# Editing a nanobody against the ribonuclease VapC

The target is the ribonuclease VapC from a Gemmatimonadota bacterium.

Target sequence: MPAPLFVDTSAWVALVHARDQRHDRARRTWSALTRARREVVTTSFILAECHGLLARRLGVEAGVVFLDAFATARDRRIVWVDEDVTNAAVDRWLRRYRDRILSLTDAVSFEVMQREGLQDAFAFDEDFERVGFTVV

Starting nanobody, numbered sequentially along the chain: QVQLQESGGGLVQAGGSLRLSCAASGSLFSGSRMGWYRQAPGKEREFVAGINRRGRASYADSVKGRFTISRDNDTVYLQMNSLKPEDTAVYYCAAYDIDLDDFVILEVYWGQGTQVTVSS

Predicted structure:
Amino acid sequence: MPAPLFVDTSAWVALVHARDQRHDRARRTWSALTRARREVVTTSFILAECHGLLARRLGVEAGVVFLDAFATARDRRIVWVDEDVTNAAVDRWLRRYRDRILSLTDAVSFEVMQREGLQDAFAFDEDFERVGFTVV
Amino acid sequence: QVQLQESGGGLVQAGGSLRLSCAASGSLFSGSRMGWYRQAPGKEREFVAGINRRGRASYADSVKGRFTISRDNDTVYLQMNSLKPEDTAVYYCAAYDIDLDDFVILEVYWGQGTQVTVSS
């Protein structure tokens, strides 16, 4: 079985929002992942971002339906971010990389990926490659 | 392509009840939500109620306690009790459909609307 794939906010939004400029590319990538039955990992912070973005762009129920879909989807894992992961993300990523603006959500993503030994990210954010992950 | 068909609208006296229904022409995904919006003359369309397949419902504050949404597969119902003249509007069925297993496109489907008129 292939290793789990970490999925970022930018990829989720590109997938579900047909008018996103990256939509077609995201769908091709997702079709390949579905055929391989690759486990998908994301975080509670990413889900919160996705909910907000989809609600603002597509209406209040669009954010909720995205969250409801996770309750029924196969091969999806949510890492529920706690204080320990958050503090480590701040120290390891935000306090150390002062030459750029990283979001806390990105820092938490990097920390989760490092802790779980995940190499592959589905993202349209260049910071994933910059810090050493492979972007699919 | 999914089509939504509403029924059950009409004219009713204040304090009365109506039951709206809406059926989808095809199958929605397991994670889908169905619901109701309404639009009164000169106003923007507003959320009324929504529900997923597992029965998790949400309501606008203005209808809580008076309206009940329910769902059986790909048919959604709105029981409207204690109706007030301010509930007068065209009621639109909506379905938000997404498949995170195979295809990840959020589709939004709308019905043509059904008139509800509450006379004082």

Nothing here is measured in a lab: the structures and outcomes are all computer predictions.

## The loops facing target residues 61 to 72

The first variant combines S30F in CDR1 with Y96L in CDR3, and it scores below the starting design. Originally, binder S30 hydrogen-bonds to target T72, while binder Y96 rests against target E61, A62 and V65. The edited nanobody cannot be placed reliably, so there are no new contacts to compare. Losing either the serine hydroxyl or the broad tyrosine ring could be responsible.

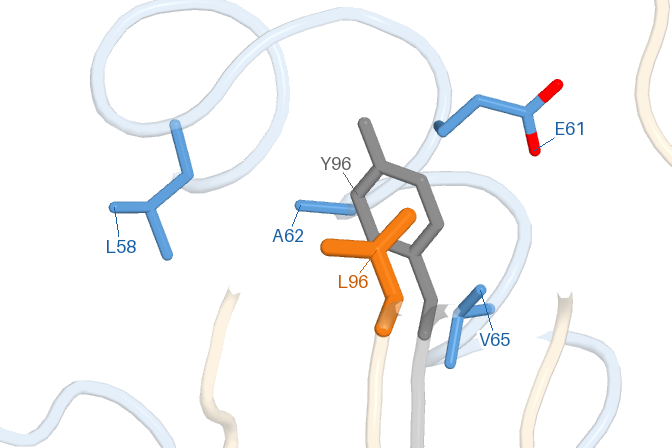
Y96L beside target L58, E61, A62 and V65, with the old side chain in gray, the new one in orange and target residues in blue. Dashes in these pictures mark polar contacts in a single prediction; the text follows the consensus of the predictions, so the two can differ.

R54Y, in CDR2, is predicted to impair binding. The arginine only grazes target A71 and T72, and the tyrosine variant has no dependable pose. Such marginal contacts do not explain the loss, and the starting design remains the current lead.

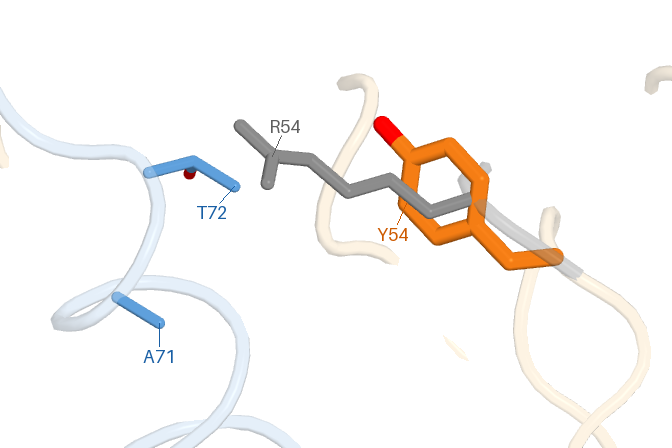
R54Y with target A71 and T72.

## CDR3 along target residues 15 to 30

With V104P in CDR3, the modelled interaction gets much stronger. Valine lies against target L15 and V16, whereas proline sits against L15 and W30, and neighbouring binder I105 picks up a contact with target H23. Proline rings often pack well against tryptophan, and they also restrict the backbone, so the gain may come from both a better fit and a better-shaped loop. V104P is carried forward.

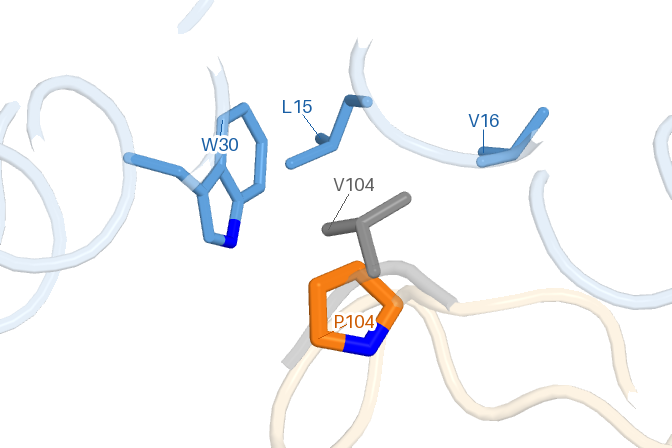
V104P with target L15, V16 and W30.

Next door, I105T makes predicted affinity rise. Isoleucine offers only a hydrocarbon surface to target H23 and R27, both polar residues. Threonine hydrogen-bonds to both and nestles against target A18 and H23. It keeps isoleucine's branching near the backbone while adding a hydroxyl, which probably suits this partly polar patch. The current lead now carries V104P and I105T.

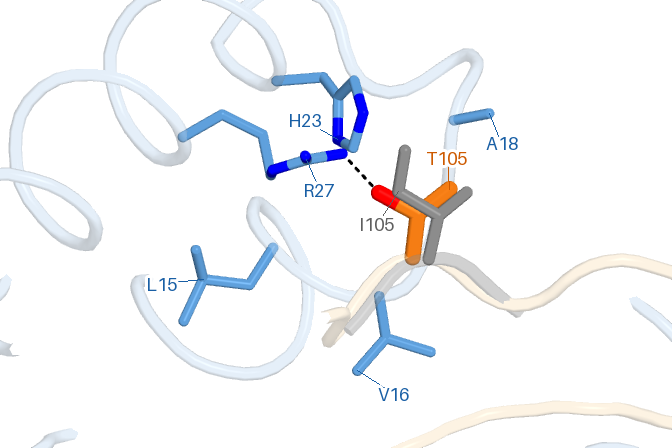
I105T among target L15, V16, A18, H23 and R27.

Pairing Y96N with T105L, both in CDR3, weakens the modelled interaction. The shorter asparagine still reaches target E61 and V65 but loses A62. Leucine touches only target A18 and cannot replace threonine's hydrogen bonds. Binder R33 and N52 also stop packing against target D68, with R33 now leaning on target E61. Either edit could account for the decline.

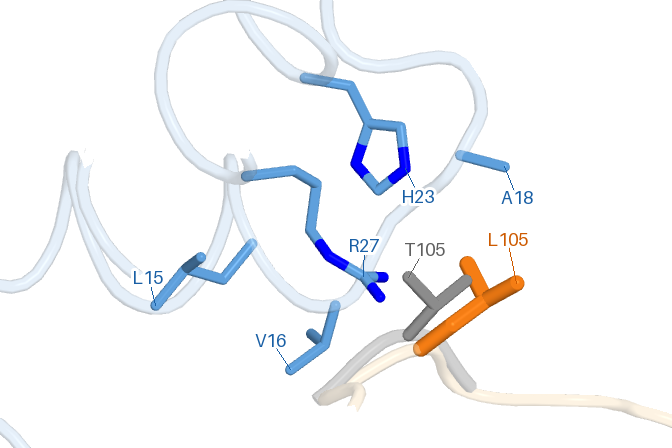
T105L with target L15, V16, A18, H23 and R27.

T105Y on its own scores far below the current lead. Tyrosine merely brushes target L15, V16 and R27, and the hydrogen bonds to H23 and R27 disappear. A hydroxyl is apparently not enough when it sits at the end of a long ring. The disturbance also spreads: despite a few new contacts elsewhere, binder R33 loses its salt bridge to target D68 and its packing against V64 and D68.

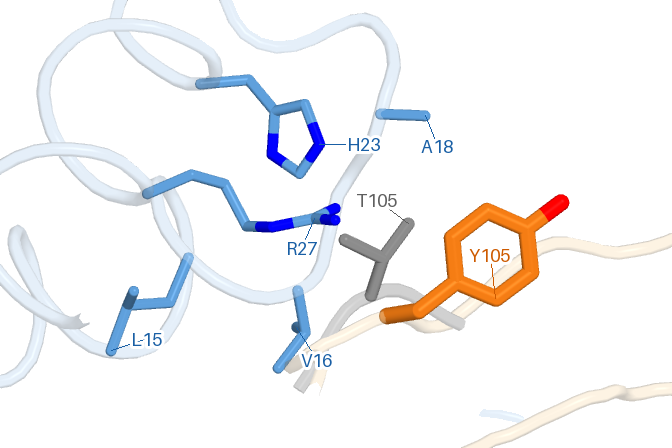
T105Y alongside target L15, V16, A18, H23 and R27.

## The middle of CDR3

Reversing a charge with D101R leaves predicted affinity about the same. The aspartate lies against target A73 and R74, hydrogen-bonds to the R74 backbone and forms salt bridges with R74 and R76. Arginine only skims target W30 and R74, and binder L100 loses its backbone hydrogen bond to target R76. Those polar contacts may be worth little overall, as often happens where water competes for charged groups. The current lead keeps D101.

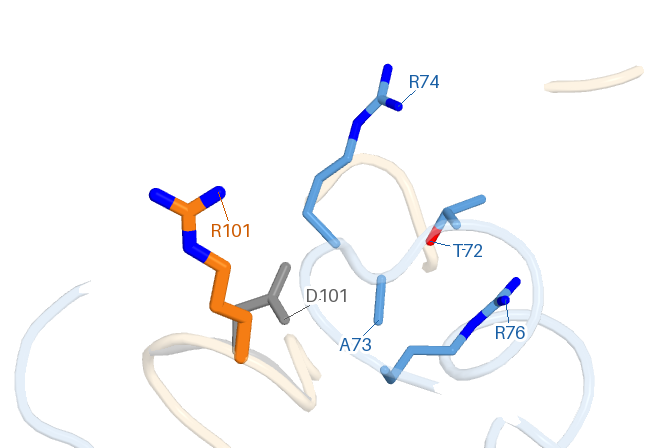
D101R with target T72, A73, R74 and R76.

One position earlier, L100S makes predicted affinity fall sharply. Leucine sits in a hydrophobic cluster formed by target W12, F66, A69 and F70. Serine keeps the backbone hydrogen bond to target R76, but of that cluster it reaches only A69. Packing against target D68 and A73 is lost elsewhere too. The likely cause is that a small polar side chain cannot cover the aromatic surface that leucine buries.

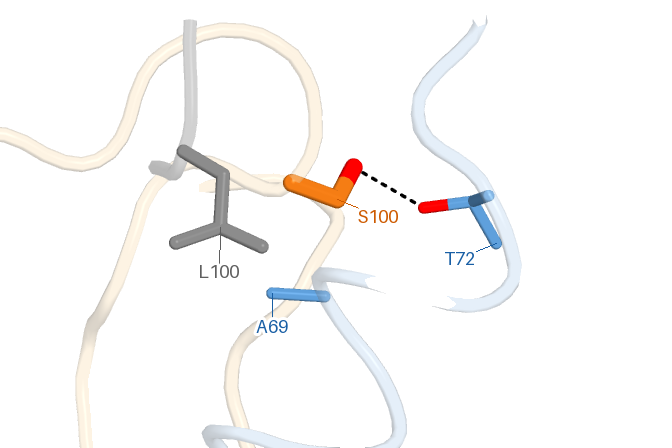
L100S near target A69 and T72, with the old binder overlaid on the new pose.

P104Y gives a much weaker modelled interaction. Tyrosine still meets target W30 but trades L15 for R27. Meanwhile, binder D101 loses its salt bridge to target R76, and binder R33 and N52 no longer press against target D68. With both valine and tyrosine well behind proline, this position seems to reward a compact ring and a constrained backbone more than added bulk.

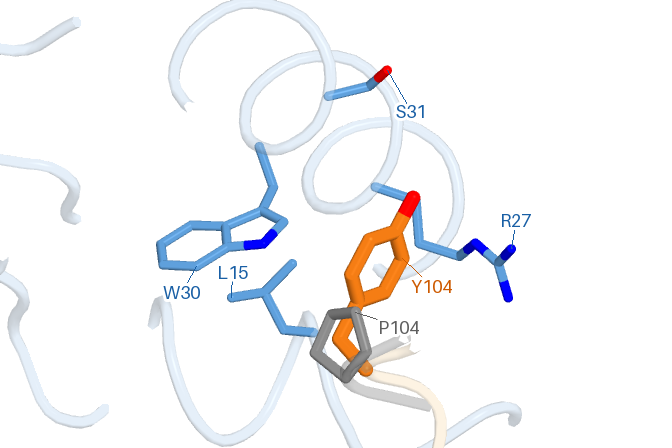
P104Y with target L15, R27, W30 and S31.

## Around target E61, A62 and V65

The CDR2 edit G50S is predicted to impair binding. Glycine hardly reaches target E61, whereas serine touches it and forms a hydrogen bond. However, binder R33 and N52 lose their packing against target D68, and the backbone hydrogen bond of binder L100 moves from target R76 to W30. Even a small side chain here may shift the binder enough to cost more than the new bond returns.

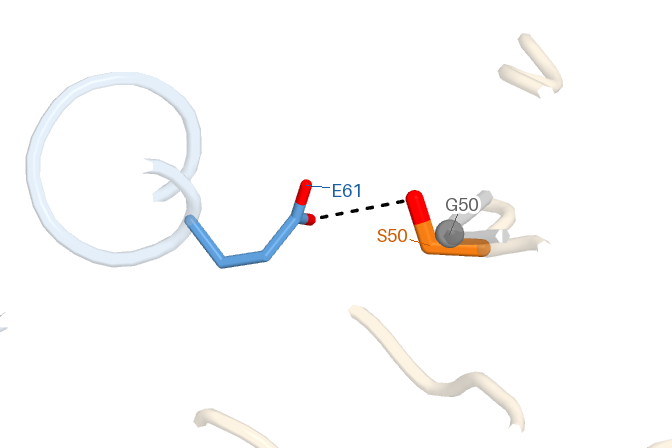
G50S beside target E61.

In CDR1, S32H scores below the current lead. Serine makes only glancing contact with target V65, and histidine finds no consistent partner. The larger ring might disturb the loop, but the contacts give no clear explanation.

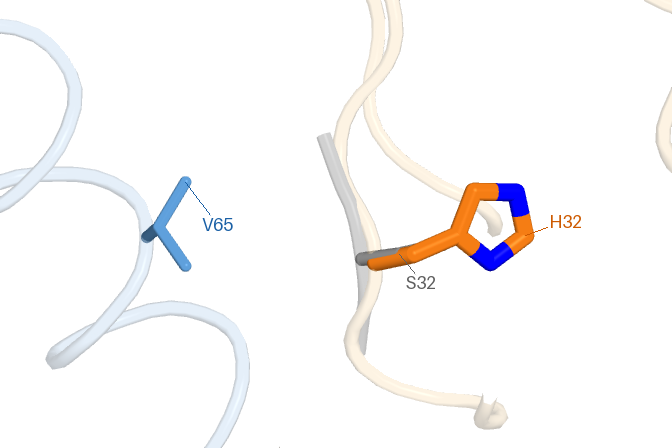
S32H near target V65.

Back in CDR3, L106Y lowers predicted affinity. Both residues make a backbone-to-backbone hydrogen bond with target V16 and lie against V16 and A62, and tyrosine also reaches L58. Although binder I98 and L100 gain contacts, framework residue F47 loses target E61 and binder Y96 loses target A62. The ring may gain its extra reach by crowding its neighbours.

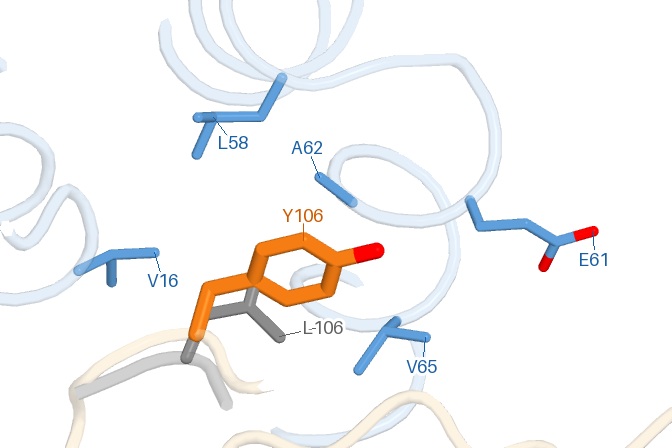
L106Y with target V16, L58, E61, A62 and V65.

## CDR3 and CDR1 across the target's helical face

Together, the CDR3 edits I98L and D101S are predicted to improve binding. Leucine keeps isoleucine's contacts with target V16 and V65 and extends to F66 and A69. Serine gives up aspartate's salt bridges but keeps a hydrogen bond to the backbone of target R74, and its own backbone bonds to target R76.

Better hydrophobic packing at position 98 is a plausible explanation, especially as position 101 has already tolerated a charge reversal. Neither edit is tested alone, though, so the credit cannot be assigned. Both join V104P and I105T in the current lead.

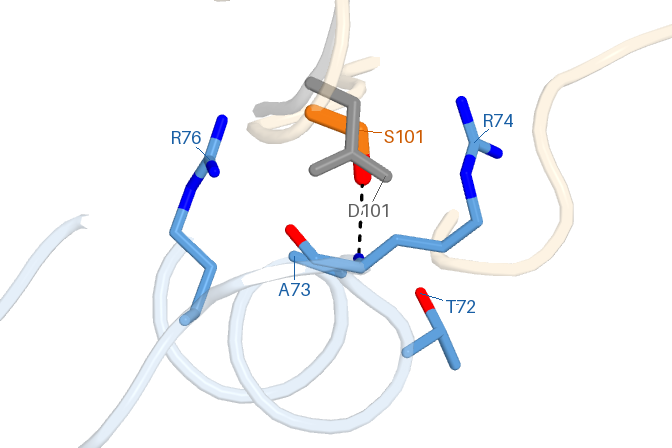
D101S with target T72, A73, R74 and R76.

With Y96F and T105N, the modelled interaction gets far weaker. Phenylalanine touches target E61, A62 and V65 just as tyrosine does. In the current lead, binder T105 hydrogen-bonds to the backbone of target L15 and rests against H23; asparagine stays against H23 and bonds to it instead. Binder S101 also loses its bond to the target R74 backbone, and binder R33 its packing against target D68. These modest changes do not fully explain so large a drop, and either edit could be responsible.

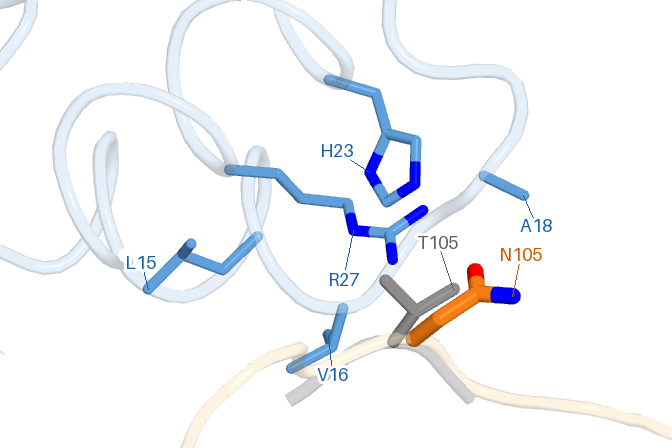
T105N among target L15, V16, A18, H23 and R27.

Combining G31V in CDR1 with Y96L scores far below the current lead. Glycine lies just within reach of target V65, D68, A69 and T72, while valine holds no stable contact. Leucine keeps target E61 and V65 but loses A62. The hydrogen bond from binder S30 to target T72 goes too, as does the packing of binder R33 and N52 against target D68. Valine may distort CDR1, leucine may cover the helix less well, or both.

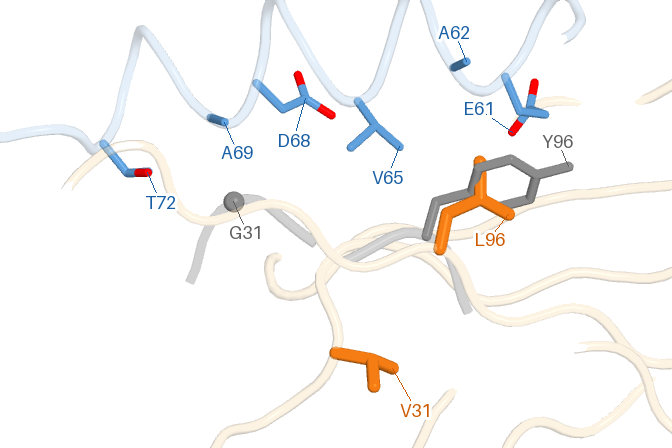
Y96L and G31V with target E61, A62, V65, D68, A69 and T72.

R33L, also in CDR1, leaves the modelled interaction essentially unchanged. Arginine forms salt bridges with target E61 and D68 and lies across V64, V65 and D68. Leucine touches only E61 and V65, while framework residue Y37 gains a hydrogen bond to target E61. That bond and leucine's nonpolar contact may offset the lost charge pairing. The edit is not carried forward.

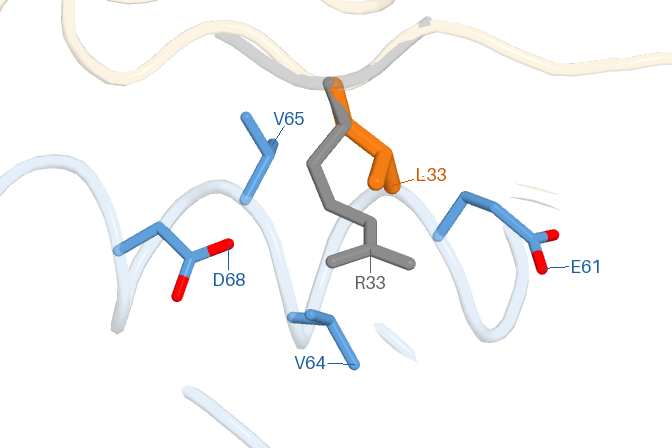
R33L with target E61, V64, V65 and D68.

## The interface as a whole

The best design overall carries I98L, D101S, V104P and I105T, all in CDR3. It scores far above the starting nanobody, and its interface is predicted with confidence.

Final sequence: QVQLQESGGGLVQAGGSLRLSCAASGSLFSGSRMGWYRQAPGKEREFVAGINRRGRASYADSVKGRFTISRDNDTVYLQMNSLKPEDTAVYYCAAYDLDLSDFPTLEVYWGQGTQVTVSS

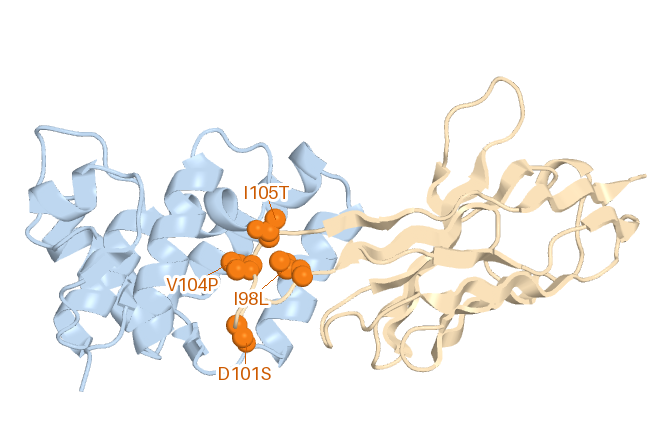
The whole final complex, with the target in pale blue, the binder in pale orange and the side chains changed by I98L, D101S, V104P and I105T as orange spheres.

The predictions favor a CDR3 that fits closely against VapC's hydrophobic surface. The clearest preferences are leucine at 100, against target W12, F66, A69 and F70; proline at 104, against target L15 and W30; and a small, hydrogen-bonding threonine at 105, beside target H23. Leucine is preferred to tyrosine at 106, where the backbone pairs with target V16. Binder L98 and S101 are favored as a pair, supplying hydrophobic packing and backbone-directed hydrogen bonds respectively. Binder Y96 looks worth keeping over target E61, A62 and V65, although every replacement for it comes with another edit.

Charge appears to matter less. The salt bridges of binder R33 or D101 can be given up with little predicted effect, though the final design retains those of R33 and has one between binder D102 and target R74.

The predictions argue against a small polar residue at 100, tyrosine at 104, 105 or 106, and the binder edits S32H, G50S and R54Y, even though those positions originally make little contact. Many lower-scoring variants also loosen the packing around target D68, so a new contact is best judged alongside what the rest of the interface loses.